# A nanobody for a halobacterial ArsR-type protein

The target is an HTH arsR-type domain-containing protein from Halobacteria.

Target sequence: MADWQDDERLNATDKDILELLEAGRETRGSLVDNIGKHETTISPRLKWLREWGYVRYYHEPTGLYELADDQ

Starting nanobody, numbered sequentially along the chain: QVQLQESGGGLVQAGGSLRLSCAASGSIFILSRMGWYRQAPGKQRELVAHSFLRGVAIYADSVKGRFTISRDNAKNTVYLQMNSLKPEDTAVYYCNAVRNVGADGNVDYWGQGTQVTVSS

This is the structural model for those sequences.
Amino acid sequence: MADWQDDERLNATDKDILELLEAGRETRGSLVDNIGKHETTISPRLKWLREWGYVRYYHEPTGLYELADDQ
Amino acid sequence: QVQLQESGGGLVQAGGSLRLSCAASGSIFILSRMGWYRQAPGKQRELVAHSFLRGVAIYADSVKGRFTISRDNAKNTVYLQMNSLKPEDTAVYYCNAVRNVGADGNVDYWGQGTQVTVSS
Repeated sequence: MADWQDDERLNATDKDILELLEAGRETRGSLVDNIGKHETTISPRLKWLREWGYVRYYHEPTGLYELADDQ
Repeated sequence: QVQLQESGGGLVQAGGSLRLSCAASGSIFILSRMGWYRQAPGKQRELVAHSFLRGVAIYADSVKGRFTISRDNAKNTVYLQMNSLKPEDTAVYYCNAVRNVGADGNVDYWGQGTQVTVSS
């Protein structure tokens, strides 16, 4: 699996997102609901996690994310 | 202050089952994660399972298919159903709960632990 647990750029919210995505695909709304943080906290982290290559869309029109398990 | 009280541990034969409970008291805070870690003598504490607010569960590979975590948010209580127990599951099981602090922070709370002993 990715080495994200040791990446010092990642905050607590990032690590929760990545753990959730290891278990299955999630939308922004389901991440908000599971983590219990506001969407204004979650959305920027999803953008950075996508930029950093940890997260990708599984299906962009529905906003469904998955772990970018690039090898 | 949040206090976690575990119950349900004990001695059981291999192949048996136990159900652990952990109730959080002294808090009106939302606990974003609740779960279980375990520590056997001479070993490091390891994740067993935890559950996010809406029930997404994370399990250690060693317990997948045998253990099931659930939570009752109205009671601030998390449960661990442990089936098909093996001697290797013998450990002190610690309840853990996490509270969000601001945008980027968390605070962890820990119980005192409950012993699970699985005899062969």

All structures and outcomes here are computed predictions, and none has been confirmed by experiment.

## Contacts across the binding loops

Q: How do Ser32→Leu in CDR1 and Arg54→Lys in CDR2 affect binding?

A: Predicted binding is impaired, so the starting design stays the baseline. Ser32 grazes the target's Asn34 and Ile35, while Arg54 rests against Asp33 and Asn34 and makes a backbone hydrogen bond to the latter. The variant cannot be placed reliably, and either replacement could be responsible.

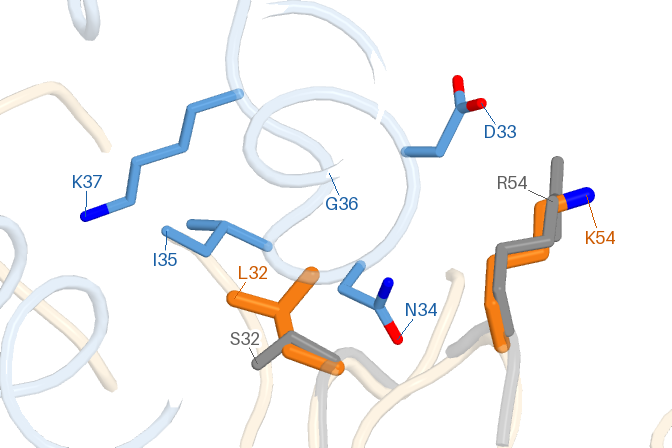
Ser32→Leu and Arg54→Lys near target Asp33 through Lys37, with old side chains gray, new ones orange and target residues blue. Only one of the repeated predictions is pictured each time, with dashes for its possible hydrogen bonds; a bond that most other predictions lack is treated as absent in the text.

Q: Is the target bound less tightly after Ile58→Val in CDR2 and Ala103→Asp in CDR3?

A: No, more tightly in the model, and both enter the baseline. The smaller Val58 keeps isoleucine's contact with the target's Glu19. Asp103 only brushes the target's Thr13, Lys37 and Thr41, giving up alanine's backbone hydrogen bonds to Thr13 and Lys37. These contacts don't explain the gain.

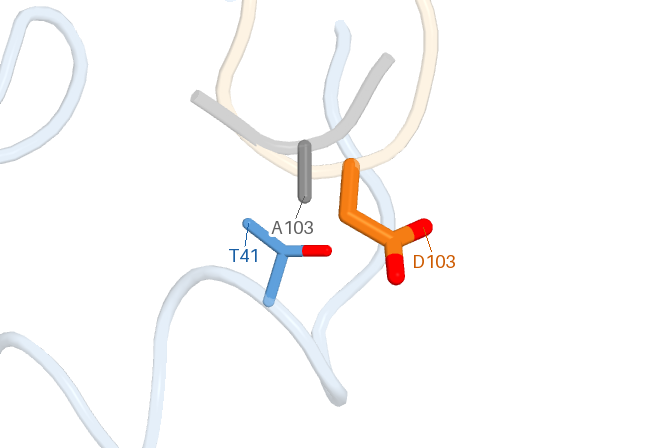
Ala103→Asp beside target Thr41.

Q: Are Phe52→Ile in CDR2 and Asp104→Leu in CDR3 bad news for binding?

A: Yes, very bad news in the prediction, and both are dropped. Phe52 lies against the target's Asp16, Glu19, Leu20 and Asn34, while Asp104 touches Asn11 and hydrogen-bonds to Thr13. No dependable arrangement emerges without them, perhaps because isoleucine lacks a flat ring and leucine's side chain cannot hydrogen-bond.

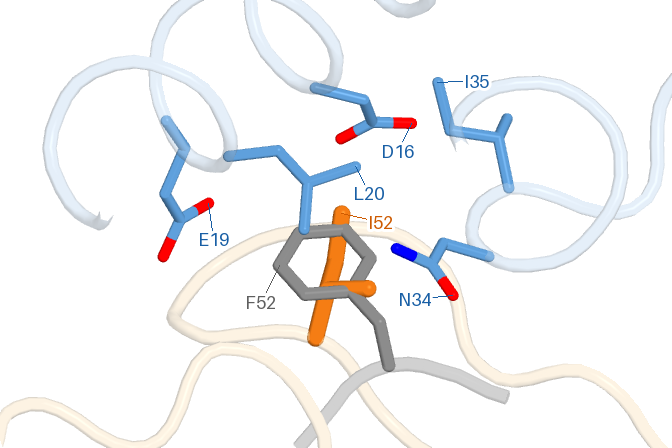
Phe52→Ile among target Asp16, Glu19, Leu20, Asn34 and Ile35.

Q: What follows from Arg33→Asn in CDR1 with Phe52→Gly?

A: Predicted binding is severely impaired, and the baseline stands. Arg33 forms a salt bridge with the target's Asp16, which neutral asparagine cannot do, and glycine removes the neighbouring ring altogether. Either loss might explain why the complex becomes uncertain.

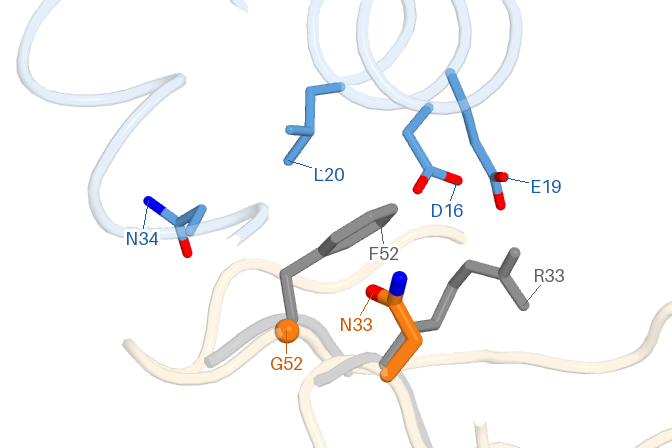
Arg33→Asn and Phe52→Gly laid onto the earlier pose, near target Asp16, Glu19, Leu20 and Asn34.

Q: Does the grip loosen with Phe52→Thr and Asp104→Ala?

A: Yes, it is predicted to loosen greatly, and neither is kept. Threonine is too small to cover the ring's patch, and alanine lacks the carboxylate for a side-chain bond to the target's Thr13. Again no trustworthy placement results. Position 52 seems to need its ring, although each of these steps also changes a second residue.

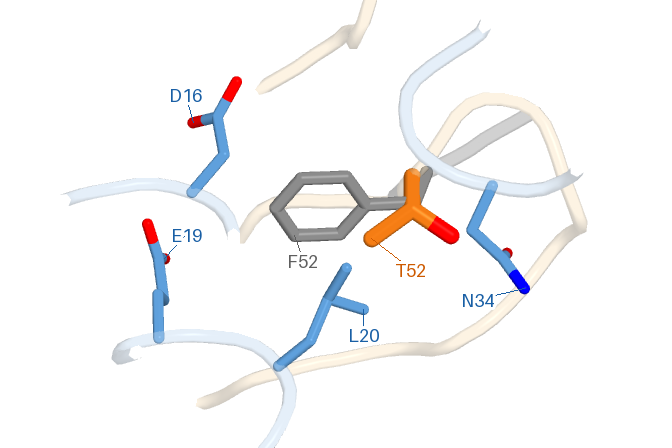
Phe52→Thr laid onto the earlier pose, near target Asp16, Glu19, Leu20 and Asn34.

## The CDR2 turn and the CDR3 tip

Q: Is Val56→His in CDR2 bad news for binding?

A: Yes, modelled binding is weaker, so valine stays. Val56 nestles against the target's Leu20 and Asn34. Histidine adds a hydrogen bond to Glu26 and a backbone one to Asn34, but leaves Leu20, and the binder's Phe52 loses touch with Glu19. The new polar contacts apparently fail to repay the lost hydrophobic fit.

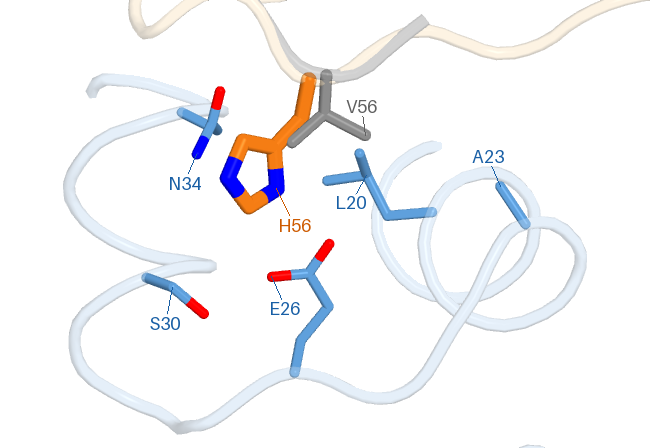
Val56→His near target Leu20, Ala23, Glu26, Ser30 and Asn34.

Q: How does Arg54→Gln affect binding?

A: Predicted binding improves, and Gln54 joins the baseline. Glutamine gives up arginine's salt bridge with the target's Asp33 but still leans on Asp33 and Asn34, keeping the backbone hydrogen bond to Asn34. Over in CDR3, Asp103 gains a backbone hydrogen bond to the target's Thr41, while Asp104 gains a salt bridge with Lys37 and contact with Thr41. The benefit may come from the whole binder seating differently.

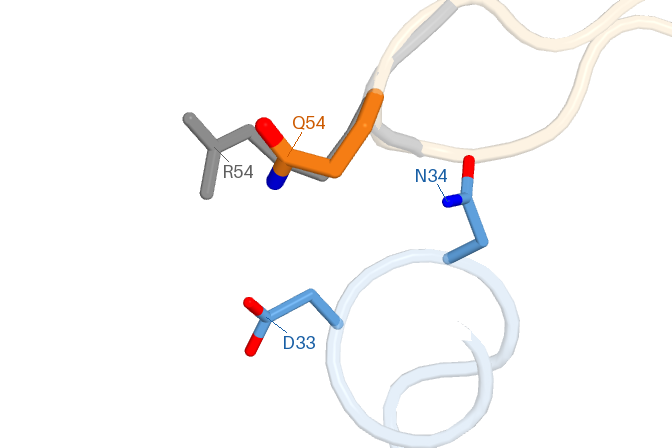
Arg54→Gln beside target Asp33 and Asn34.

Q: Is the target held less tightly after Leu53→Met in CDR2 and Asp103→Ala?

A: Yes, far less tightly in the model, so both are set aside. Met53 preserves leucine's backbone-to-backbone hydrogen bond with the target's Asn34 and also reaches Gly36. Position 103 switches its backbone bonding from Thr41 to Thr13 and Lys37. Asp104 shifts toward the target's Asn11 and Ala12, losing its Thr13 bond, Lys37 salt bridge and Thr41 contact. That rearrangement may be the cost, despite a salt bridge gained between binder Arg33 and target Glu19.

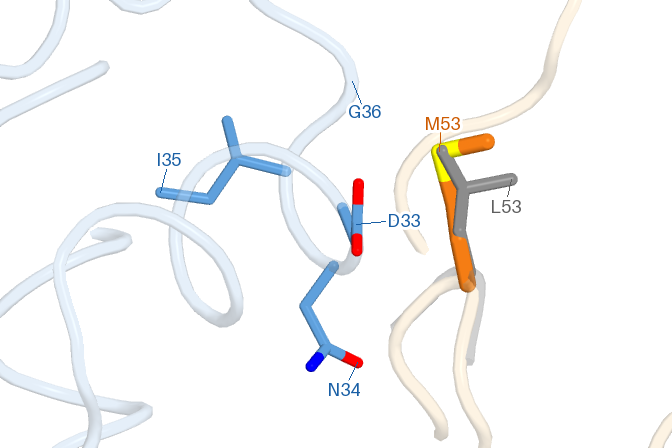
Leu53→Met beside target Asp33 through Gly36.

Q: Are Asp103→Asn and Asp104→His bad news?

A: Yes, binding is expected to suffer badly, and both aspartates stay. Asn103 trades the backbone bond with the target's Thr41 for bonds with Thr13 and Lys37. His104 still hydrogen-bonds to Asn11 and Thr13 and reaches Ala12 and Arg45, but the Lys37 salt bridge disappears. The binder's Ser32 and Asn106 also lose their bonds to Ile35 and Lys37, respectively. Negative charge probably helps seat this loop beside the lysine.

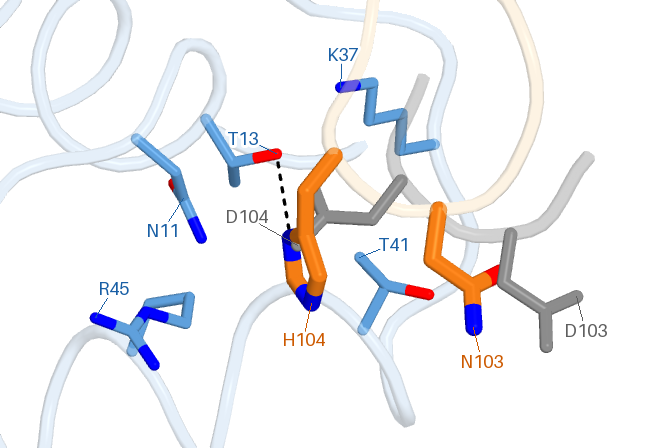
Asp103→Asn and Asp104→His near target Asn11, Thr13, Lys37, Thr41 and Arg45.

Q: What is the outcome of Phe52→Tyr with Leu53→Met?

A: Predicted binding improves, and both are carried forward. Tyr52 keeps the ring against the target's Asp16, Leu20 and Asn34, extends to Glu19 and Ile35, and hydrogen-bonds to Asp16 and Glu19. A hydroxyl suits those acidic side chains, while Met53 simply preserves leucine's contacts with Asn34. This step alone cannot divide the credit.

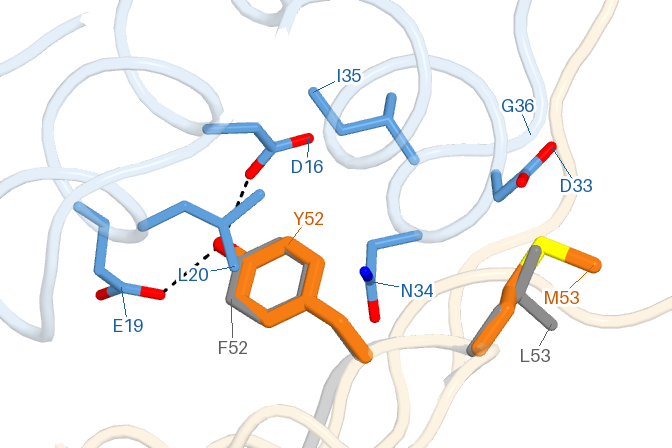
Phe52→Tyr and Leu53→Met near target Asp16, Glu19, Leu20 and Asp33 through Gly36.

Q: Does binding weaken with Gln54→Asp and Gly55→Asp in CDR2?

A: Yes, sharply in the prediction, and the baseline is unchanged. Gln54 sits against the target's Asp33 and Asn34, with Gly55 just skimming Asn34. The variant has no convincing docked position. The added negative charges may repel Asp33, or the turn may need glycine's flexibility.

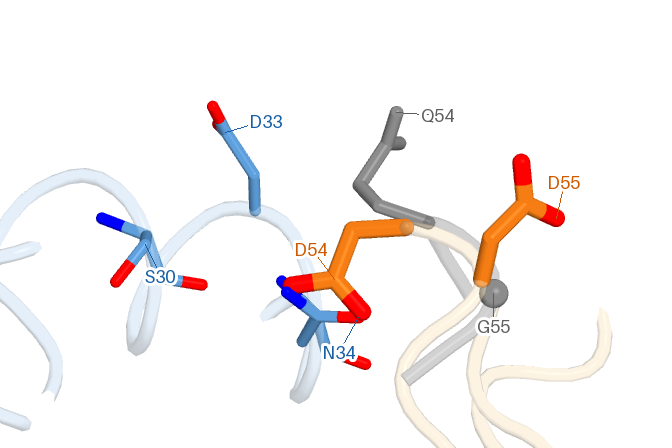
Gln54→Asp and Gly55→Asp laid onto the earlier pose, near target Ser30, Asp33 and Asn34.

Q: Is Asp103→Ala together with Asn106→Gln in CDR3 bad news?

A: Yes, computed binding declines, and the pair is discarded. Ala103 retains the backbone hydrogen bond to the target's Thr41. The longer Gln106 abandons asparagine's bond to Lys37, instead touching Ala12 and hydrogen-bonding to Asp16. That may be a poor trade, but its effect is not isolated here.

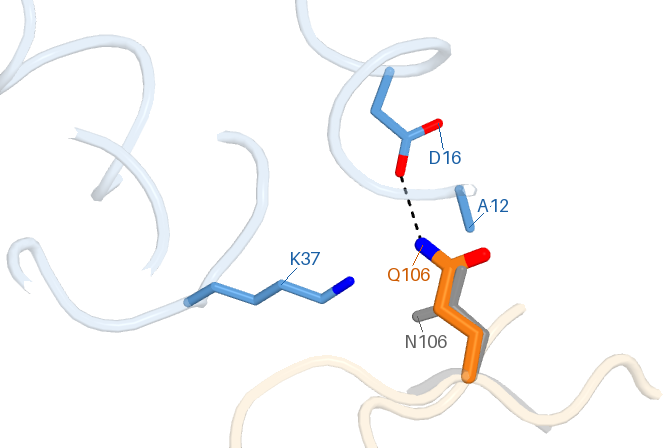
Asn106→Gln near target Ala12, Asp16 and Lys37.

Q: How do Tyr52→Arg and Gly55→Asn affect binding?

A: Predicted binding is greatly impaired, so neither is adopted. The model cannot settle on a complex. Arginine might seem suited to the target's Asp16 and Glu19, but it lacks the ring that covers Leu20, Asn34 and Ile35. Asparagine could also strain the turn where glycine skirts Asn34.

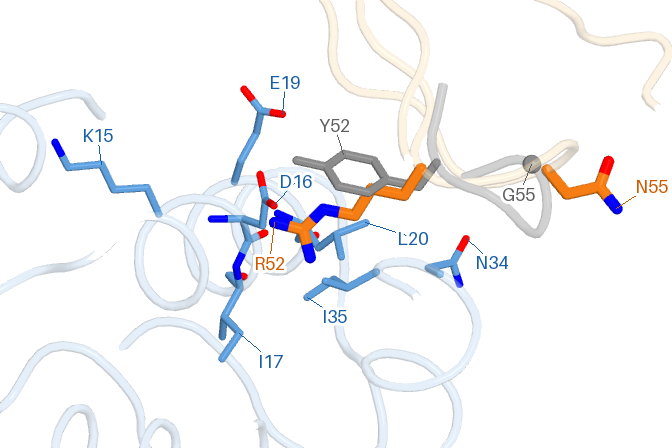
Tyr52→Arg and Gly55→Asn laid onto the earlier pose, near target Asp16, Glu19, Leu20, Asn34 and Ile35.

## CDR1 and CDR3

Q: Is the target bound less tightly after Ile28→Asp in CDR1 and Asp103→Ala?

A: No, about equally tightly in the model, and the baseline is retained. Neither residue at position 28 makes lasting contact with the target. Ala103 keeps the bond to the target's Thr41, which uses the backbone and so need not depend on aspartate.

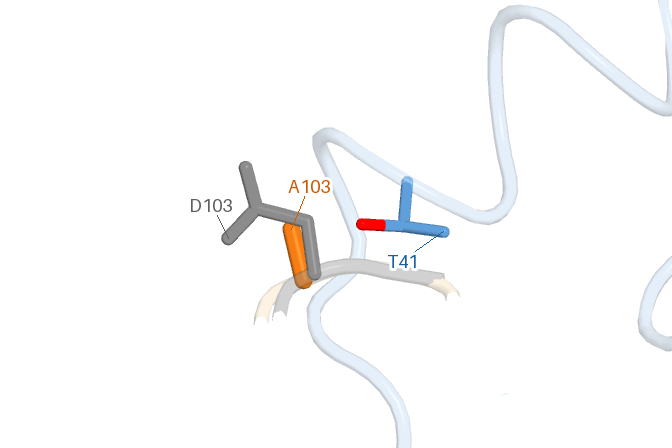
Asp103→Ala beside target Thr41.

Q: Are Ser32→Gly and Asp103→Ala bad news?

A: Yes, predicted binding falls, and both are left behind. Glycine loses serine's hydrogen bond to the backbone of the target's Ile35, and Ala103 now only brushes Lys37 and Thr41. Asp104 also loses its Thr13 bond and its ties to Lys37. Since Ala103 is tolerated in the previous step, the serine may help hold the interface in register.

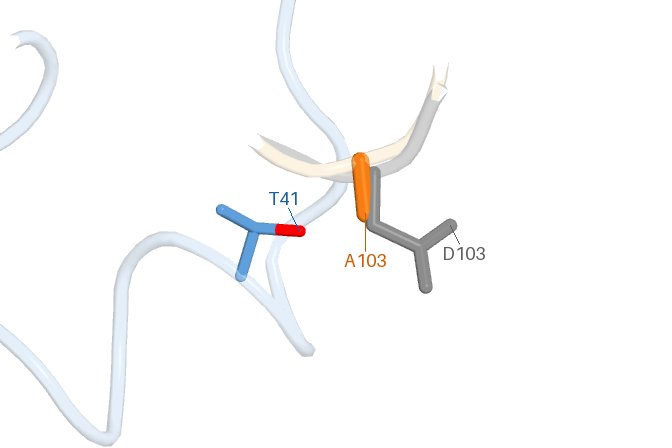
Asp103→Ala next to target Thr41.

Q: What comes of Ile28→Asp with Asn106→Gln?

A: Predicted binding is essentially unchanged, and the baseline stays. Position 28 again makes no stable contact, while Gln106 exchanges the hydrogen bond to the target's Lys37 for contact with Ala12. That bond therefore looks dispensable. Gln106 and Ala103 are each tolerated alongside Asp28 yet unfavourable together, which the contacts do not clearly explain.

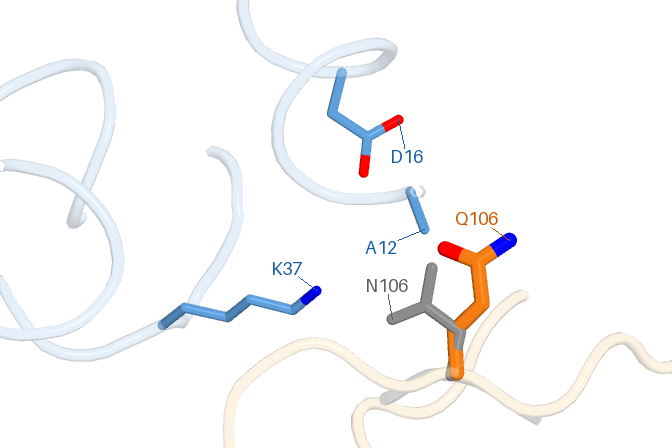
Asn106→Gln beside target Ala12, Asp16 and Lys37.

Q: Does the grip loosen with Asn100→Tyr and Asn106→Glu, both in CDR3?

A: Yes, modelled binding is much weaker, and both asparagines remain. Asn100 hydrogen-bonds to the backbone of the target's Ile35 and Gly36. Tyrosine loses those bonds, though it touches Ile35 and Lys37 and bonds to Asp16. Glu106 leaves Lys37 and scarcely reaches Ala12. The binder's Asp103 lets go of Thr41, and Asp104 loses its bonds to Asn11 and Thr13, suggesting that bulk or charge displaces the loop.

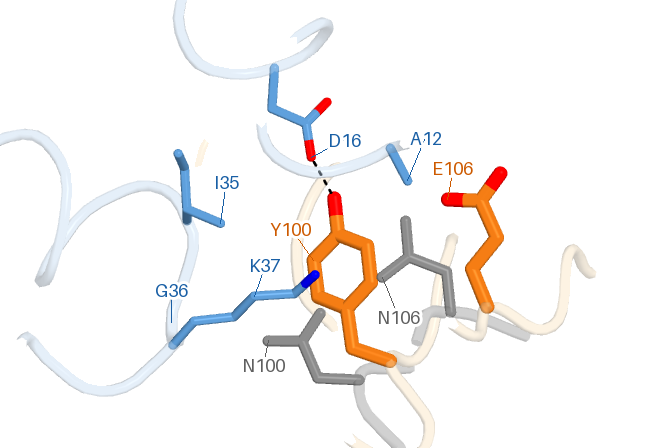
Asn100→Tyr and Asn106→Glu near target Ala12, Asp16, Ile35, Gly36 and Lys37.

## The aromatic site in CDR2

Q: Is Tyr52→Phe bad news for binding?

A: Yes, predicted binding weakens, so tyrosine stays. Phenylalanine still lies against the target's Asp16, Glu19, Leu20 and Asn34, but loses the hydrogen bonds to both acids and the Ile35 contact. Only the hydroxyl differs, which supports crediting it for at least part of the earlier gain alongside Met53.

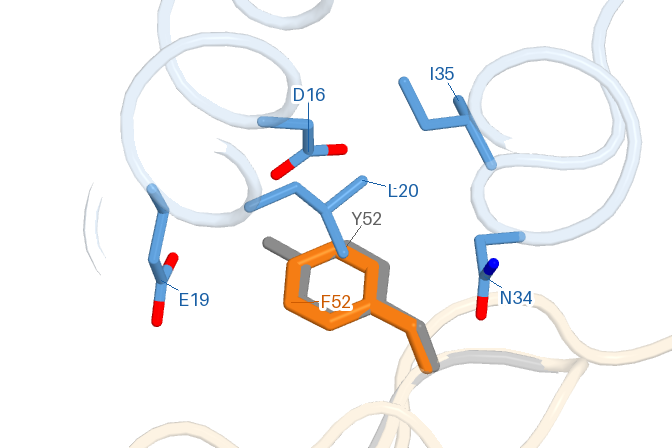
Tyr52→Phe among target Asp16, Glu19, Leu20, Asn34 and Ile35.

## What this target wants from a binder

The best design carries Phe52→Tyr, Leu53→Met, Arg54→Gln, Ile58→Val and Ala103→Asp. It is predicted to bind far better than the start, with a confidently modelled interface.

Final sequence: QVQLQESGGGLVQAGGSLRLSCAASGSIFILSRMGWYRQAPGKQRELVAHSYMQGVAVYADSVKGRFTISRDNAKNTVYLQMNSLKPEDTAVYYCNAVRNVGDDGNVDYWGQGTQVTVSS

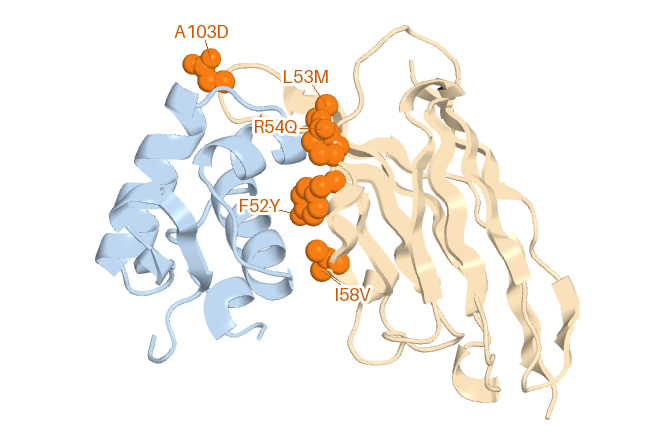
The final complex, with the target pale blue, the binder pale orange and side chains that differ from the start as orange spheres.

The predictions favor tyrosine at binder position 52, its ring against the target's Leu20 and Asn34 and its hydroxyl serving Asp16 and Glu19. The binder's Arg33 and His50 engage those same acids. Nearby, Met53 and neutral Gln54 make backbone bonds with the target's Asn34, while compact valines at 56 and 58 meet Leu20 and Glu19, respectively.

Small polar side chains, Ser32 and Asn100, suit the target's backbone around Ile35, and the binder's Asp104 supplies a negative charge for Lys37 and hydrogen bonds for Asn11 and Thr13. Binder position 28 looks permissive, while 103 and 106 depend on context.

The predictions disfavor histidine at 56 and, on the evidence of paired replacements, losing the ring at 52, the glycine at 55 or the aspartate at 104, adding acids opposite the target's Asp33, or adding bulk at 100.